The target is a YkgJ family cysteine cluster protein from Spirochaetota.

Target sequence: MNEQWYAPGVNFSCTRCSRCCRHDSGYVFLSEDDIRTLRHHLSLSRKDFIQQYCTVVDFSVAKRVSLKEQENFDCIFWKDGGCSVYEARPLQCRAYPFWERHMESKKDWDALEHECPGINAGAHHSREEIEDWLRARKNSPLTERG

Starting antibody Fv, numbered sequentially along each chain: VH: QVQLQESGPGLVKPSETLSLTCTVSGFSVTSAAMHWVRQAPGKGLEWLGVIYSNGETEYNTPFTSRLTISVDTSKNQFSLKLSSVTAADTAVYYCARADYGPLDHWGQGTLVTVSS VL: EIVLTQSPDFQSVTPKEKVTITCRASQSVLLELHWYQQKPDQSPKLLIKHASKLESGIPSRFSGSGSGTDFTLTINSLEAEDAATYYCQQTISDPETFGQGTKLEIK

In silico complex, binder last:
Amino acid sequence: MNEQWYAPGVNFSCTRCSRCCRHDSGYVFLSEDDIRTLRHHLSLSRKDFIQQYCTVVDFSVAKRVSLKEQENFDCIFWKDGGCSVYEARPLQCRAYPFWERHMESKKDWDALEHECPGINAGAHHSREEIEDWLRARKNSPLTERG
Amino acid sequence: QVQLQESGPGLVKPSETLSLTCTVSGFSVTSAAMHWVRQAPGKGLEWLGVIYSNGETEYNTPFTSRLTISVDTSKNQFSLKLSSVTAADTAVYYCARADYGPLDHWGQGTLVTVSS
Amino acid sequence: EIVLTQSPDFQSVTPKEKVTITCRASQSVLLELHWYQQKPDQSPKLLIKHASKLESGIPSRFSGSGSGTDFTLTINSLEAEDAATYYCQQTISDPETFGQGTKLEIK
Repeated sequence: MNEQWYAPGVNFSCTRCSRCCRHDSGYVFLSEDDIRTLRHHLSLSRKDFIQQYCTVVDFSVAKRVSLKEQENFDCIFWKDGGCSVYEARPLQCRAYPFWERHMESKKDWDALEHECPGINAGAHHSREEIEDWLRARKNSPLTERG
Repeated sequence: QVQLQESGPGLVKPSETLSLTCTVSGFSVTSAAMHWVRQAPGKGLEWLGVIYSNGETEYNTPFTSRLTISVDTSKNQFSLKLSSVTAADTAVYYCARADYGPLDHWGQGTLVTVSS
Repeated sequence: EIVLTQSPDFQSVTPKEKVTITCRASQSVLLELHWYQQKPDQSPKLLIKHASKLESGIPSRFSGSGSGTDFTLTINSLEAEDAATYYCQQTISDPETFGQGTKLEIK
């Protein structure tokens, strides 16, 4: 459908509450661009970055590379009240909350309010801005190579 | 206290190999990514390459056939060899350490002149 | 290769004034843009890391801003000791590259 419920735009601002980084197990899947950005940020070779910070997740139809989690299910980069690699965050994290599954319906979008206090608050984001994020994710294929 | 110091000959003949050593102290040369950067007289900074803690290297494109960066862990040193030099390779050569991307510590630099 | 273009190439400046130097990247570098100061016959010195983070020991009159492709270094009240050449650097991809430099001189 070319007519989207979010055509008038939505409101969102990150409140830095960190719930997306903490306590709930979840995958942060990486593209080759994400790996390059992170490993350069950390001054590591690709091999050492994968070994230290990533795990390979094997789905029946594909492999994916995800960031590791700490024992308490925090993101491996959660540290001292924030993301220790904030400047080099993967596209998945930078694009939040503008993911395809969140934008499928207003119901899916509004459901995010339970997890993120910035949803339906703060700055206005136009249809064009939302679609730029969705396009950026489609144009950044996830790597299968660990 | 972190320190880096370049050493090597200040004069190299054309077509020969430029060879420099960077001696580091205050950290292990294998605990960080180590870079070489040069600056021709009156010109800007030119990134040459990096050696990572696992020994992998990456070189700037024009130098891929002439440049070798290596590490000597027993001496806490890393080195640069640039083969087939010309007058265009006359520059001050800096070694530097990367800390989360940027080069936070630099050596004093050593001038290498390529001349007959 | 990512080309970094600085503006201006040269600027003659008056003490205590605000100075702005720009760096434009040929493609997005996110926040992986750093600024260095180089005084004559000295090694470069890291000023600003990751677009806007002041390096330890650097005076607060220096600040950085920007993201993606457009970045700015600001000297809020210029001092005579700030006469130097300034370079931006990107570290998001190989080869790492520097801008061509901006030379500041005191009037």

All structures and outcomes here are computed predictions, untested by experiment.

## Round 1: VL 93

VL p.Ser93Leu replaces a CDR-L3 serine that rests against target Arg36. Relative to the running best, here the starting design, it is predicted to bind far worse and is dropped. No reliable pose emerges, perhaps because leucine is too bulky and greasy for this polar spot.

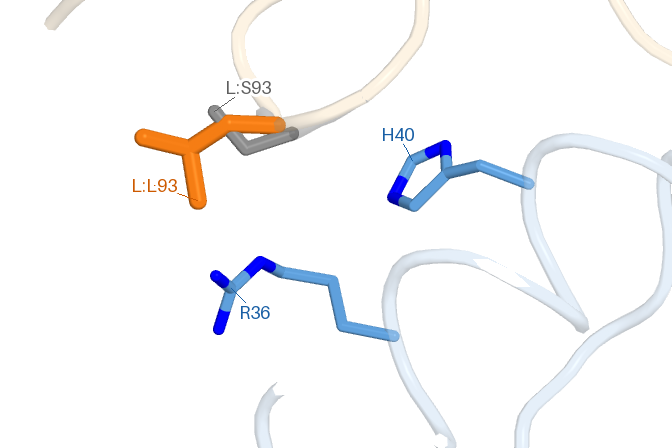
VL p.Ser93Leu is overlaid on the earlier pose, with the old side chain gray, the new one orange, and target Arg36 and His40 blue. Here and below, any dashes link polar atoms that lie close in one sampled model; the description keeps to bonds found in a majority of the models.

## Round 2: VH 56, 101; VL 91, 94

VH p.Glu56Tyr and p.Gly101Lys alter a contact with target Ser45 and a backbone hydrogen bond to Ser43. VL p.Thr91Ile and p.Asp94Ser alter a glancing contact with target His40 and a salt bridge to Arg39. Where these substitutions are made, predicted affinity falls steeply, so none is kept. The binder cannot be placed reliably; crowding and the lost charge pair are both plausible causes.

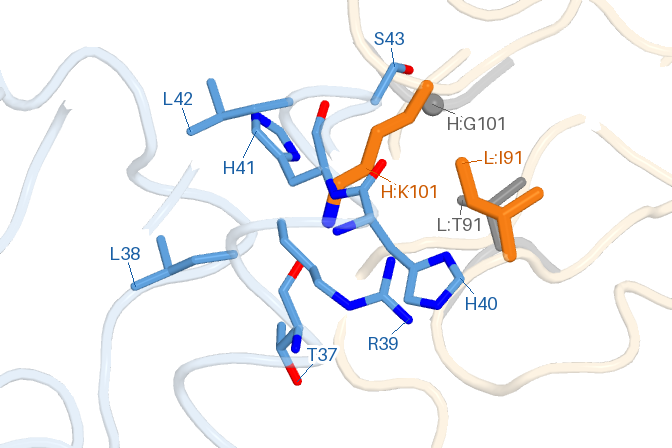
VH p.Gly101Lys and VL p.Thr91Ile are overlaid on the earlier pose beside target Thr37 through Ser43.

## Round 3: VH 54

VH p.Asn54Asp changes a CDR-H2 residue that hydrogen-bonds to target Ser45 and lies against Asp48. Once it is made, the binder is expected to grip far more tightly, and it becomes the running best.

The aspartate keeps both contacts, despite the like charge of target Asp48. Elsewhere, VH Glu56 gains a salt bridge to target Lys47, and VL Ile92 a backbone hydrogen bond to target His40. The benefit may therefore come from how the wider interface settles.

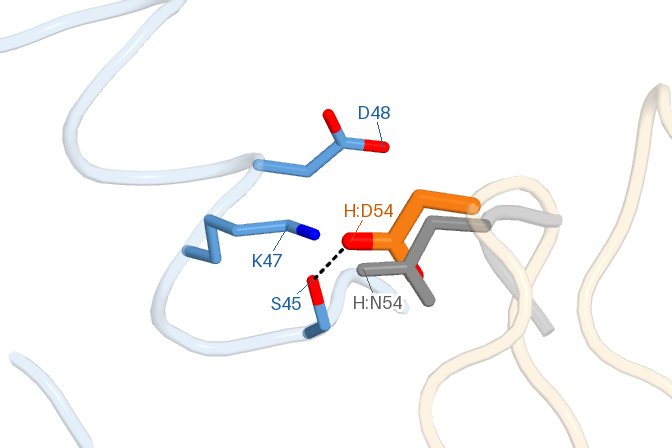
VH p.Asn54Asp appears with target Ser45, Lys47 and Asp48.

## Round 4: VH 33

VH p.Ala33Gln enlarges a CDR-H1 residue nestled against target Ser43. With it, modelled binding comes out far weaker than for the running best, so alanine stays. No convincing complex forms, and the likely reason is too little room for glutamine.

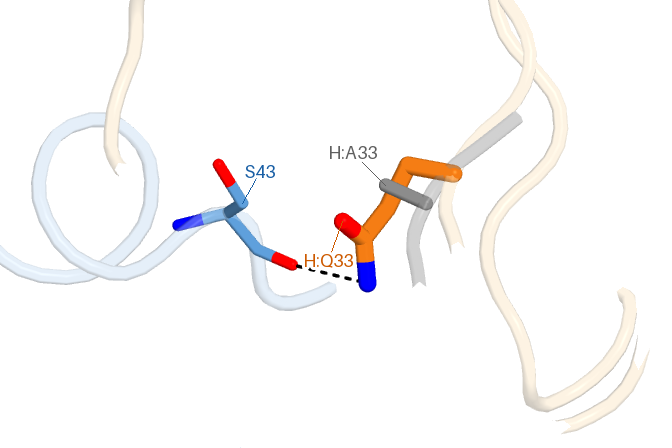
VH p.Ala33Gln appears beside target Ser43.

## Round 5: VH 52, 56, 100; VL 93

VH p.Tyr52His replaces a ring that hydrogen-bonds to target Arg39 and covers Ser43, Leu44 and Ser45. VH p.Glu56Asp shortens the partner of target Ser45 and Lys47, VH p.Tyr100Phe alters a contact with target Leu42, and VL p.Ser93Asp adds charge beside target Arg36 and His40. In the model, the set appears to compromise binding severely and is discarded.

The pose shifts. VL Asp93 gains a salt bridge to target Arg36, but VH His52 reaches only target Leu44 and Ser45, and both bonds gained in round 3 disappear. These losses probably outweigh the new charge pair.

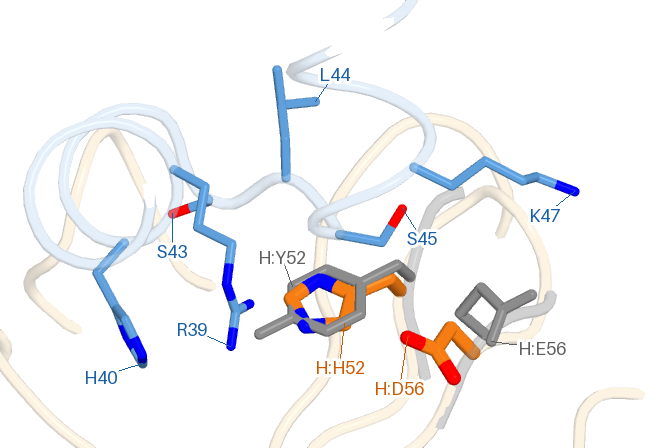
VH p.Tyr52His and p.Glu56Asp appear with target Arg39, Leu44, Ser45 and Lys47.

## Round 6: VL 92

VL p.Ile92Val trims a residue that touches target Thr37 and makes a backbone hydrogen bond to His40. Relative to the running best, it is predicted to bind about the same and is not adopted. Valine keeps the packing but loses the bond. New contacts, VL Leu30 with target Thr37 and VL Glu96 with target His40, may compensate.

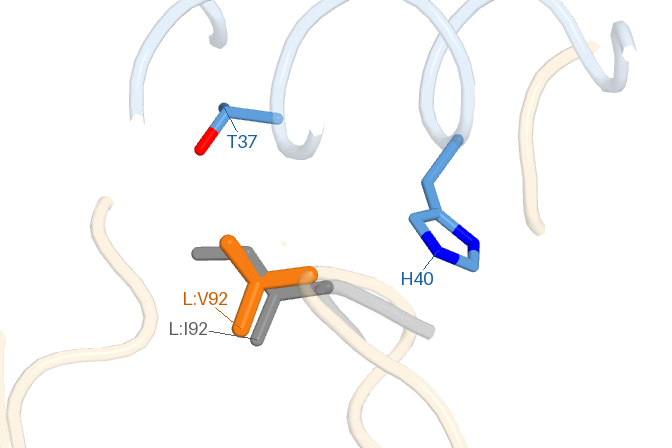
VL p.Ile92Val appears with target Thr37 and His40.

## Round 7: VH 34, 54, 100; VL 92

VH p.Asp54Asn restores the amide beside target Ser45 and Asp48. It comes with VH p.Met34Trp, at a position without steady contact, VH p.Tyr100Arg at target Leu42, and VL p.Ile92Val at target Thr37 and His40. Where these are made, computed affinity is roughly preserved, and the running best stands.

VH Arg100 trades its packing for a backbone hydrogen bond to target Ser43, and VL Thr91 gains one to target His40. Since undoing round 3 should be costly, the other substitutions probably make up the difference.

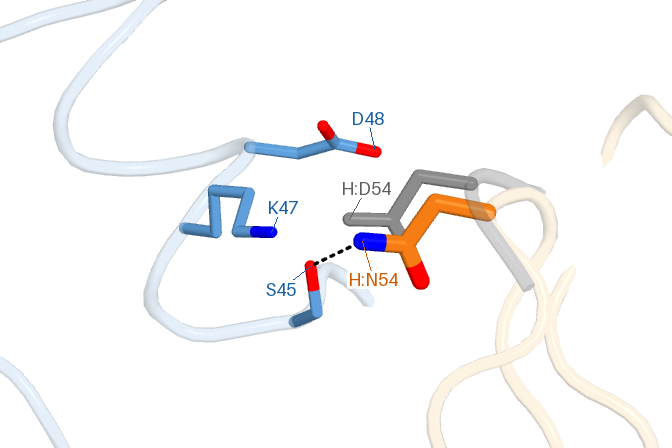
VH p.Asp54Asn appears with target Ser45, Lys47 and Asp48.

## Round 8: VH 52, 58; VL 53, 92

VH p.Tyr52Thr and p.Glu58Asp shorten two partners of target Arg39. VL p.Lys53Tyr replaces a lysine paired with target Glu87, and VL p.Ile92Gln puts a polar group by target Thr37. With these, predicted binding comes out far weaker, and the set is rejected. There is no dependable pose to explain why, though losing the broad VH Tyr52 ring is a reasonable suspect.

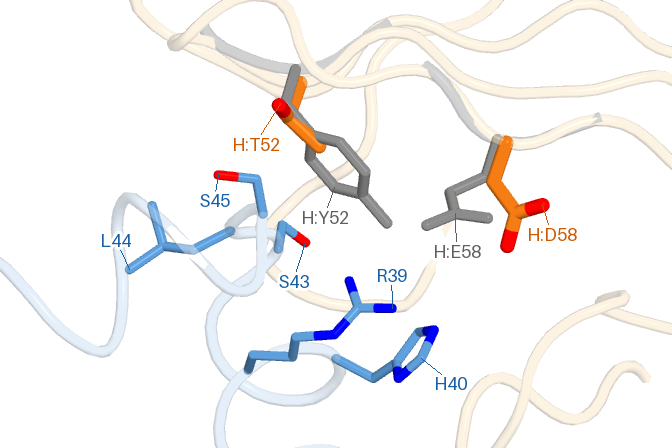
VH p.Tyr52Thr and p.Glu58Asp are overlaid on the earlier pose near target Arg39, His40 and Ser43 through Ser45.

## Round 9: VH 30, 101; VL 92, 95

VH p.Gly101Ser changes the glycine bonded to target Ser43, and VL p.Ile92Val returns beside target Thr37 and His40. VH p.Thr30Ser and VL p.Pro95Thr affect residues without steady contacts. By prediction, the combination appears to boost binding, and all four are carried forward.

VH Ser101 only grazes target His41 and Ser43, but VH Tyr100 picks up a backbone hydrogen bond to target Ser43. VL Thr91 and Ser93 join VL Val92 in backbone bonding to target His40. A better-seated CDR-L3 could explain the gain, though no single substitution can claim it.

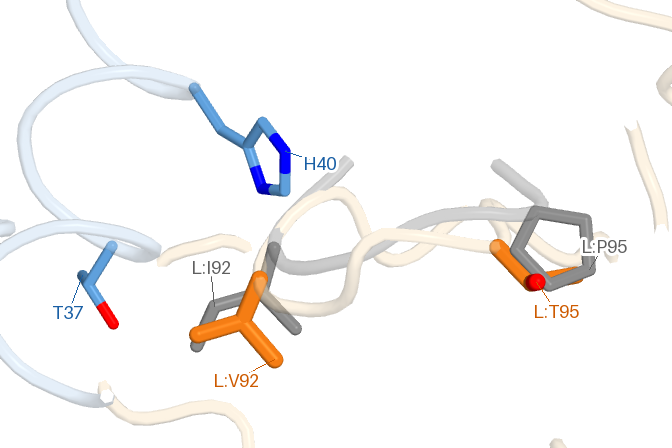
VL p.Ile92Val and p.Pro95Thr appear with target Thr37 and His40.

## Round 10: VH 103

VH p.Leu103Phe enlarges a CDR-H3 residue with no lasting target contact. Once it is made, the binder is expected to grip about as tightly as the running best, which is retained. Phenylalanine makes no steady contact either. The backbone bonds from VH Tyr100 and VL Thr91 vanish, suggesting that neither is essential.

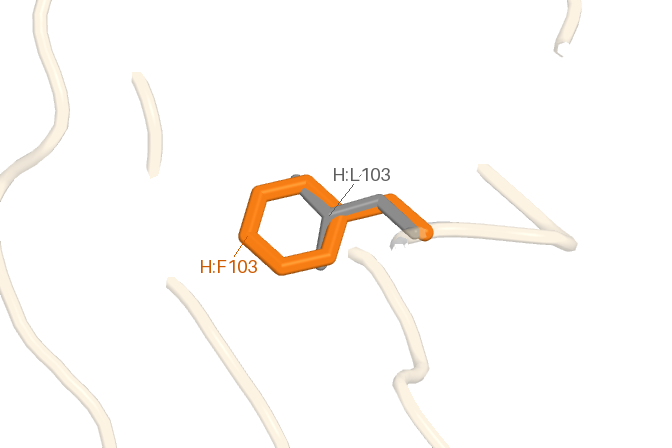
VH p.Leu103Phe has no target residue close enough to draw.

## Round 11: VH 53, 98, 99; VL 30

VH p.Ser53Asp changes a residue that brushes target Asp48, and VH p.Ala98Arg and p.Asp99Gly change two that brush target Ser43. VL p.Leu30Tyr enlarges one lying against target Thr37 and Arg94. Relative to the running best, this variant is predicted to bind far worse and is abandoned. Its placement is uncertain, but charge repulsion at target Asp48 or crowding near Ser43 could contribute.

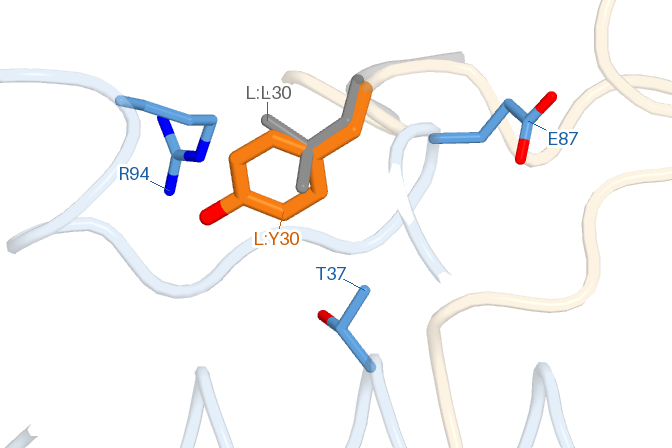
VL p.Leu30Tyr is overlaid on the earlier pose near target Thr37, Glu87 and Arg94.

## Round 12: VH 58, 101, 103; VL 32

VH p.Glu58Leu replaces a salt-bridge partner of target Arg39, and VL p.Glu32Leu a hydrogen-bond partner of target His41. VH p.Ser101Gly restores glycine near target His41 and Ser43, and VH p.Leu103Phe returns outside the contact surface. Where these are made, modelled affinity climbs, giving a new running best.

VL Leu32 now lies against target Glu87 and Ala88, while VH Leu58 makes no steady contact. VH Tyr52 gains a hydrogen bond to target His40, and VH Tyr100 gains packing and a backbone bond with target His41, although three other backbone bonds are lost. Removing an acid near target Glu87 may ease repulsion, but that change is not tested alone.

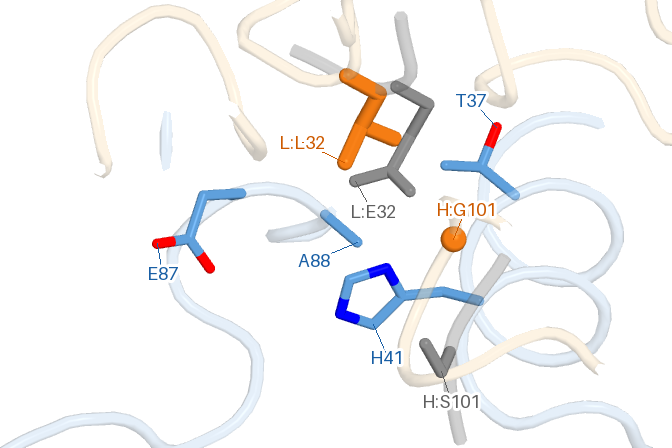
VL p.Glu32Leu and VH p.Ser101Gly appear with target Thr37, His41, Glu87 and Ala88.

## Round 13: VH 33, 52, 53, 101

VH p.Tyr52Phe removes the hydroxyl from a residue bonded to target Arg39 and His40. VH p.Ala33Leu, p.Ser53Gly and p.Gly101Asp change neighbours of target Ser43, Asp48 and His41, respectively. With these, computed binding comes out far weaker, and none is retained. No pose is trustworthy, but round 4 suggests that bulk at VH 33 could be enough to do the damage.

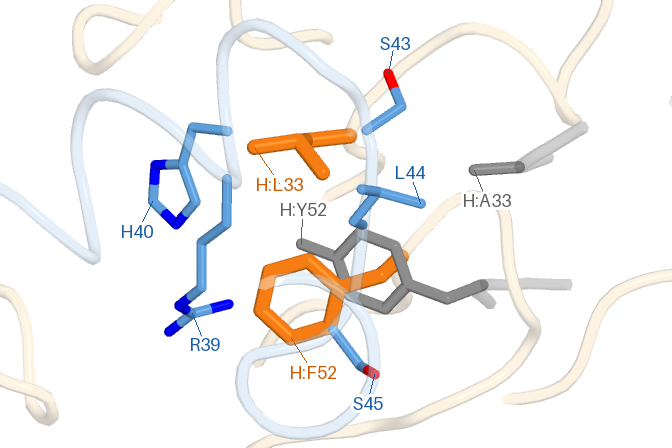
VH p.Tyr52Phe and p.Ala33Leu appear with target Arg39, His40 and Ser43 through Ser45.

## Round 14: VH 52, 54, 56, 100

VH p.Tyr52Trp, p.Asp54Arg and p.Glu56Leu remodel the CDR-H2 face that meets target Arg39, His40, Ser43 through Ser45, and Asp48. VH p.Tyr100Trp enlarges the ring on target His41 and Leu42. In the calculation, the set appears to weaken binding greatly and is dropped. Without a credible pose, overpacking by the larger side chains remains a guess.

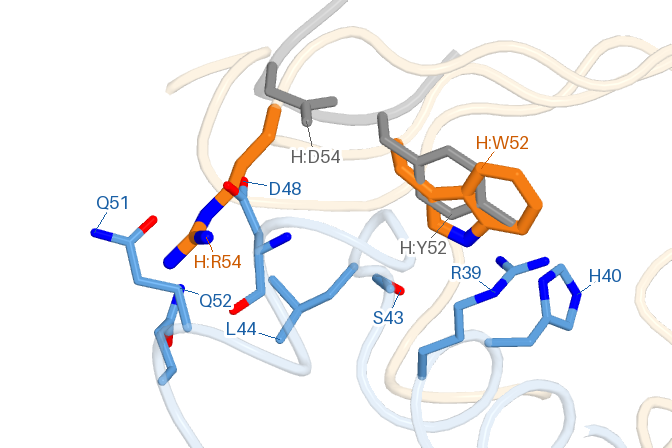
VH p.Asp54Arg and p.Tyr52Trp are overlaid on the earlier pose near target Arg39, Ser43, Asp48 and Gln51.

## Round 15: VH 33, 56; VL 30, 94

VH p.Ala33Ser, VH p.Glu56Leu and VL p.Leu30Gln alter contacts with target Ser43, Ser45 and Arg94, respectively. VL p.Asp94Ser removes an acid that pairs with target Arg39 and touches Arg36 and His40. Relative to the running best, the variant is predicted to bind far worse and is set aside. It finds no clear pose. As in round 2, losing the acid at this basic patch may matter.

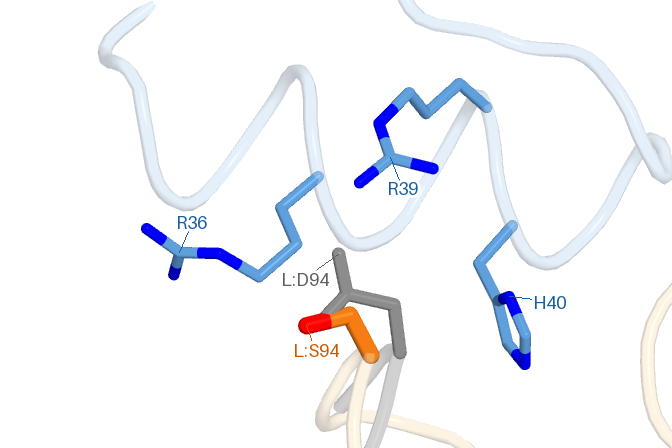
VL p.Asp94Ser is overlaid on the earlier pose beside target Arg36, Arg39 and His40.

## Round 16: VH 52; VL 50, 94, 96

VH p.Tyr52His and VL p.Asp94Tyr change two partners of target Arg39 and His40. VL p.Glu96Tyr replaces another residue bonded to target His40, and VL p.His50Ser shrinks one touching target His41 and Glu87. Where these are made, predicted affinity plunges, leaving the running best unchanged. The complex is poorly defined, possibly because so much of the polar network around target His40 changes at once.

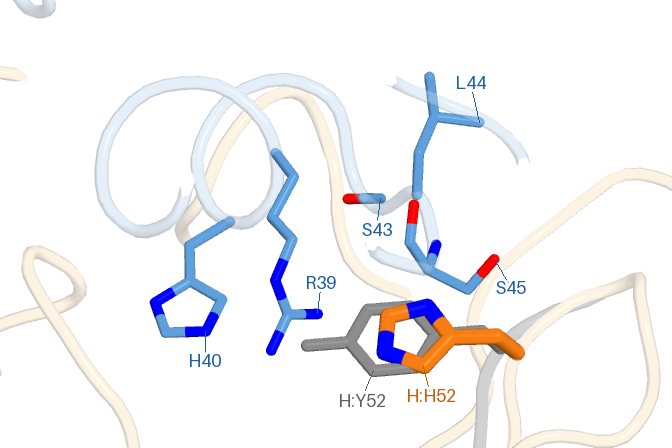
VH p.Tyr52His appears with target Arg39, His40 and Ser43 through Ser45.

## Round 17: VH 54, 100; VL 31, 93

VH p.Asp54Leu replaces a hydrogen-bond partner of target Ser45, and VH p.Tyr100Phe alters the ring on target His41 and Leu42. VL p.Leu31Phe adds bulk against target Tyr86 and Glu87, while VL p.Ser93Gly changes a residue skimming target His40. Once these are made, the binder is expected to grip far more loosely, so they are discarded. No firm pose reveals the cause, though a leucine side chain cannot hydrogen-bond to target Ser45.

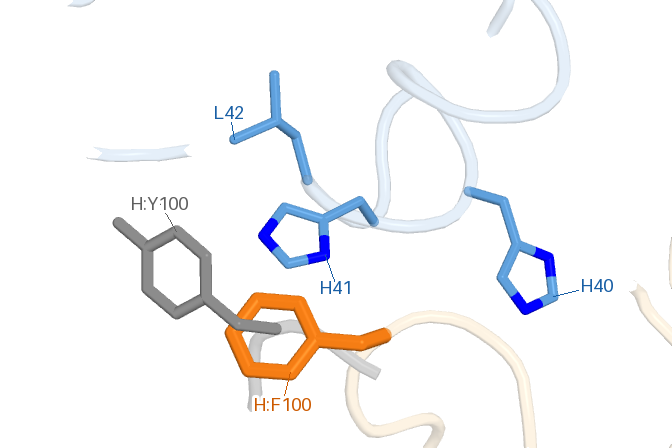
VH p.Tyr100Phe appears with target His40, His41 and Leu42.

## The resulting design

The overall best comes from round 12 and is predicted to bind far better than the start, with a confidently modelled interface. It carries VH p.Thr30Ser, p.Asn54Asp, p.Glu58Leu and p.Leu103Phe, with VL p.Glu32Leu, p.Ile92Val and p.Pro95Thr.

Final sequence: VH: QVQLQESGPGLVKPSETLSLTCTVSGFSVSSAAMHWVRQAPGKGLEWLGVIYSDGETLYNTPFTSRLTISVDTSKNQFSLKLSSVTAADTAVYYCARADYGPFDHWGQGTLVTVSS VL: EIVLTQSPDFQSVTPKEKVTITCRASQSVLLLLHWYQQKPDQSPKLLIKHASKLESGIPSRFSGSGSGTDFTLTINSLEAEDAATYYCQQTVSDTETFGQGTKLEIK

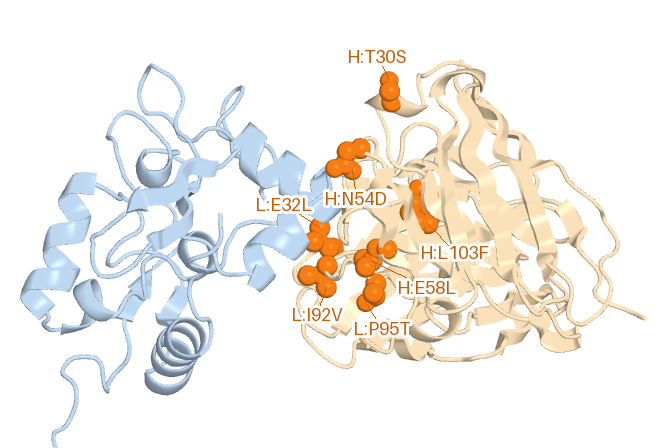
The final complex shows the target in pale blue, the binder in pale orange, and side chains that differ from the start as orange spheres.

## What the predictions favor

Along target Arg39 to Asp48, the predictions favor a small alanine at VH 33, a tyrosine that both packs and hydrogen-bonds at VH 52, and aspartate at VH 54, the only substitution to help on its own. Glycine or serine fits at VH 101. VH Tyr100 covers target His41 and Leu42, though arginine is tolerated there in one combination.

Around target Arg36 to His40, they favor the acids VL Asp94 and Glu96, with valine or isoleucine at VL 92. Near target Glu87, the preferred design offers leucines at VL 31 and 32, VL His50 and the positive VL Lys53.

The clearest changes to avoid are glutamine at VH 33 and leucine at VL 93, each probably too bulky. Every variant replacing VH Tyr52 or VL Asp94, or putting a charge at VH 101, is also predicted to bind far worse, although those substitutions always come with others.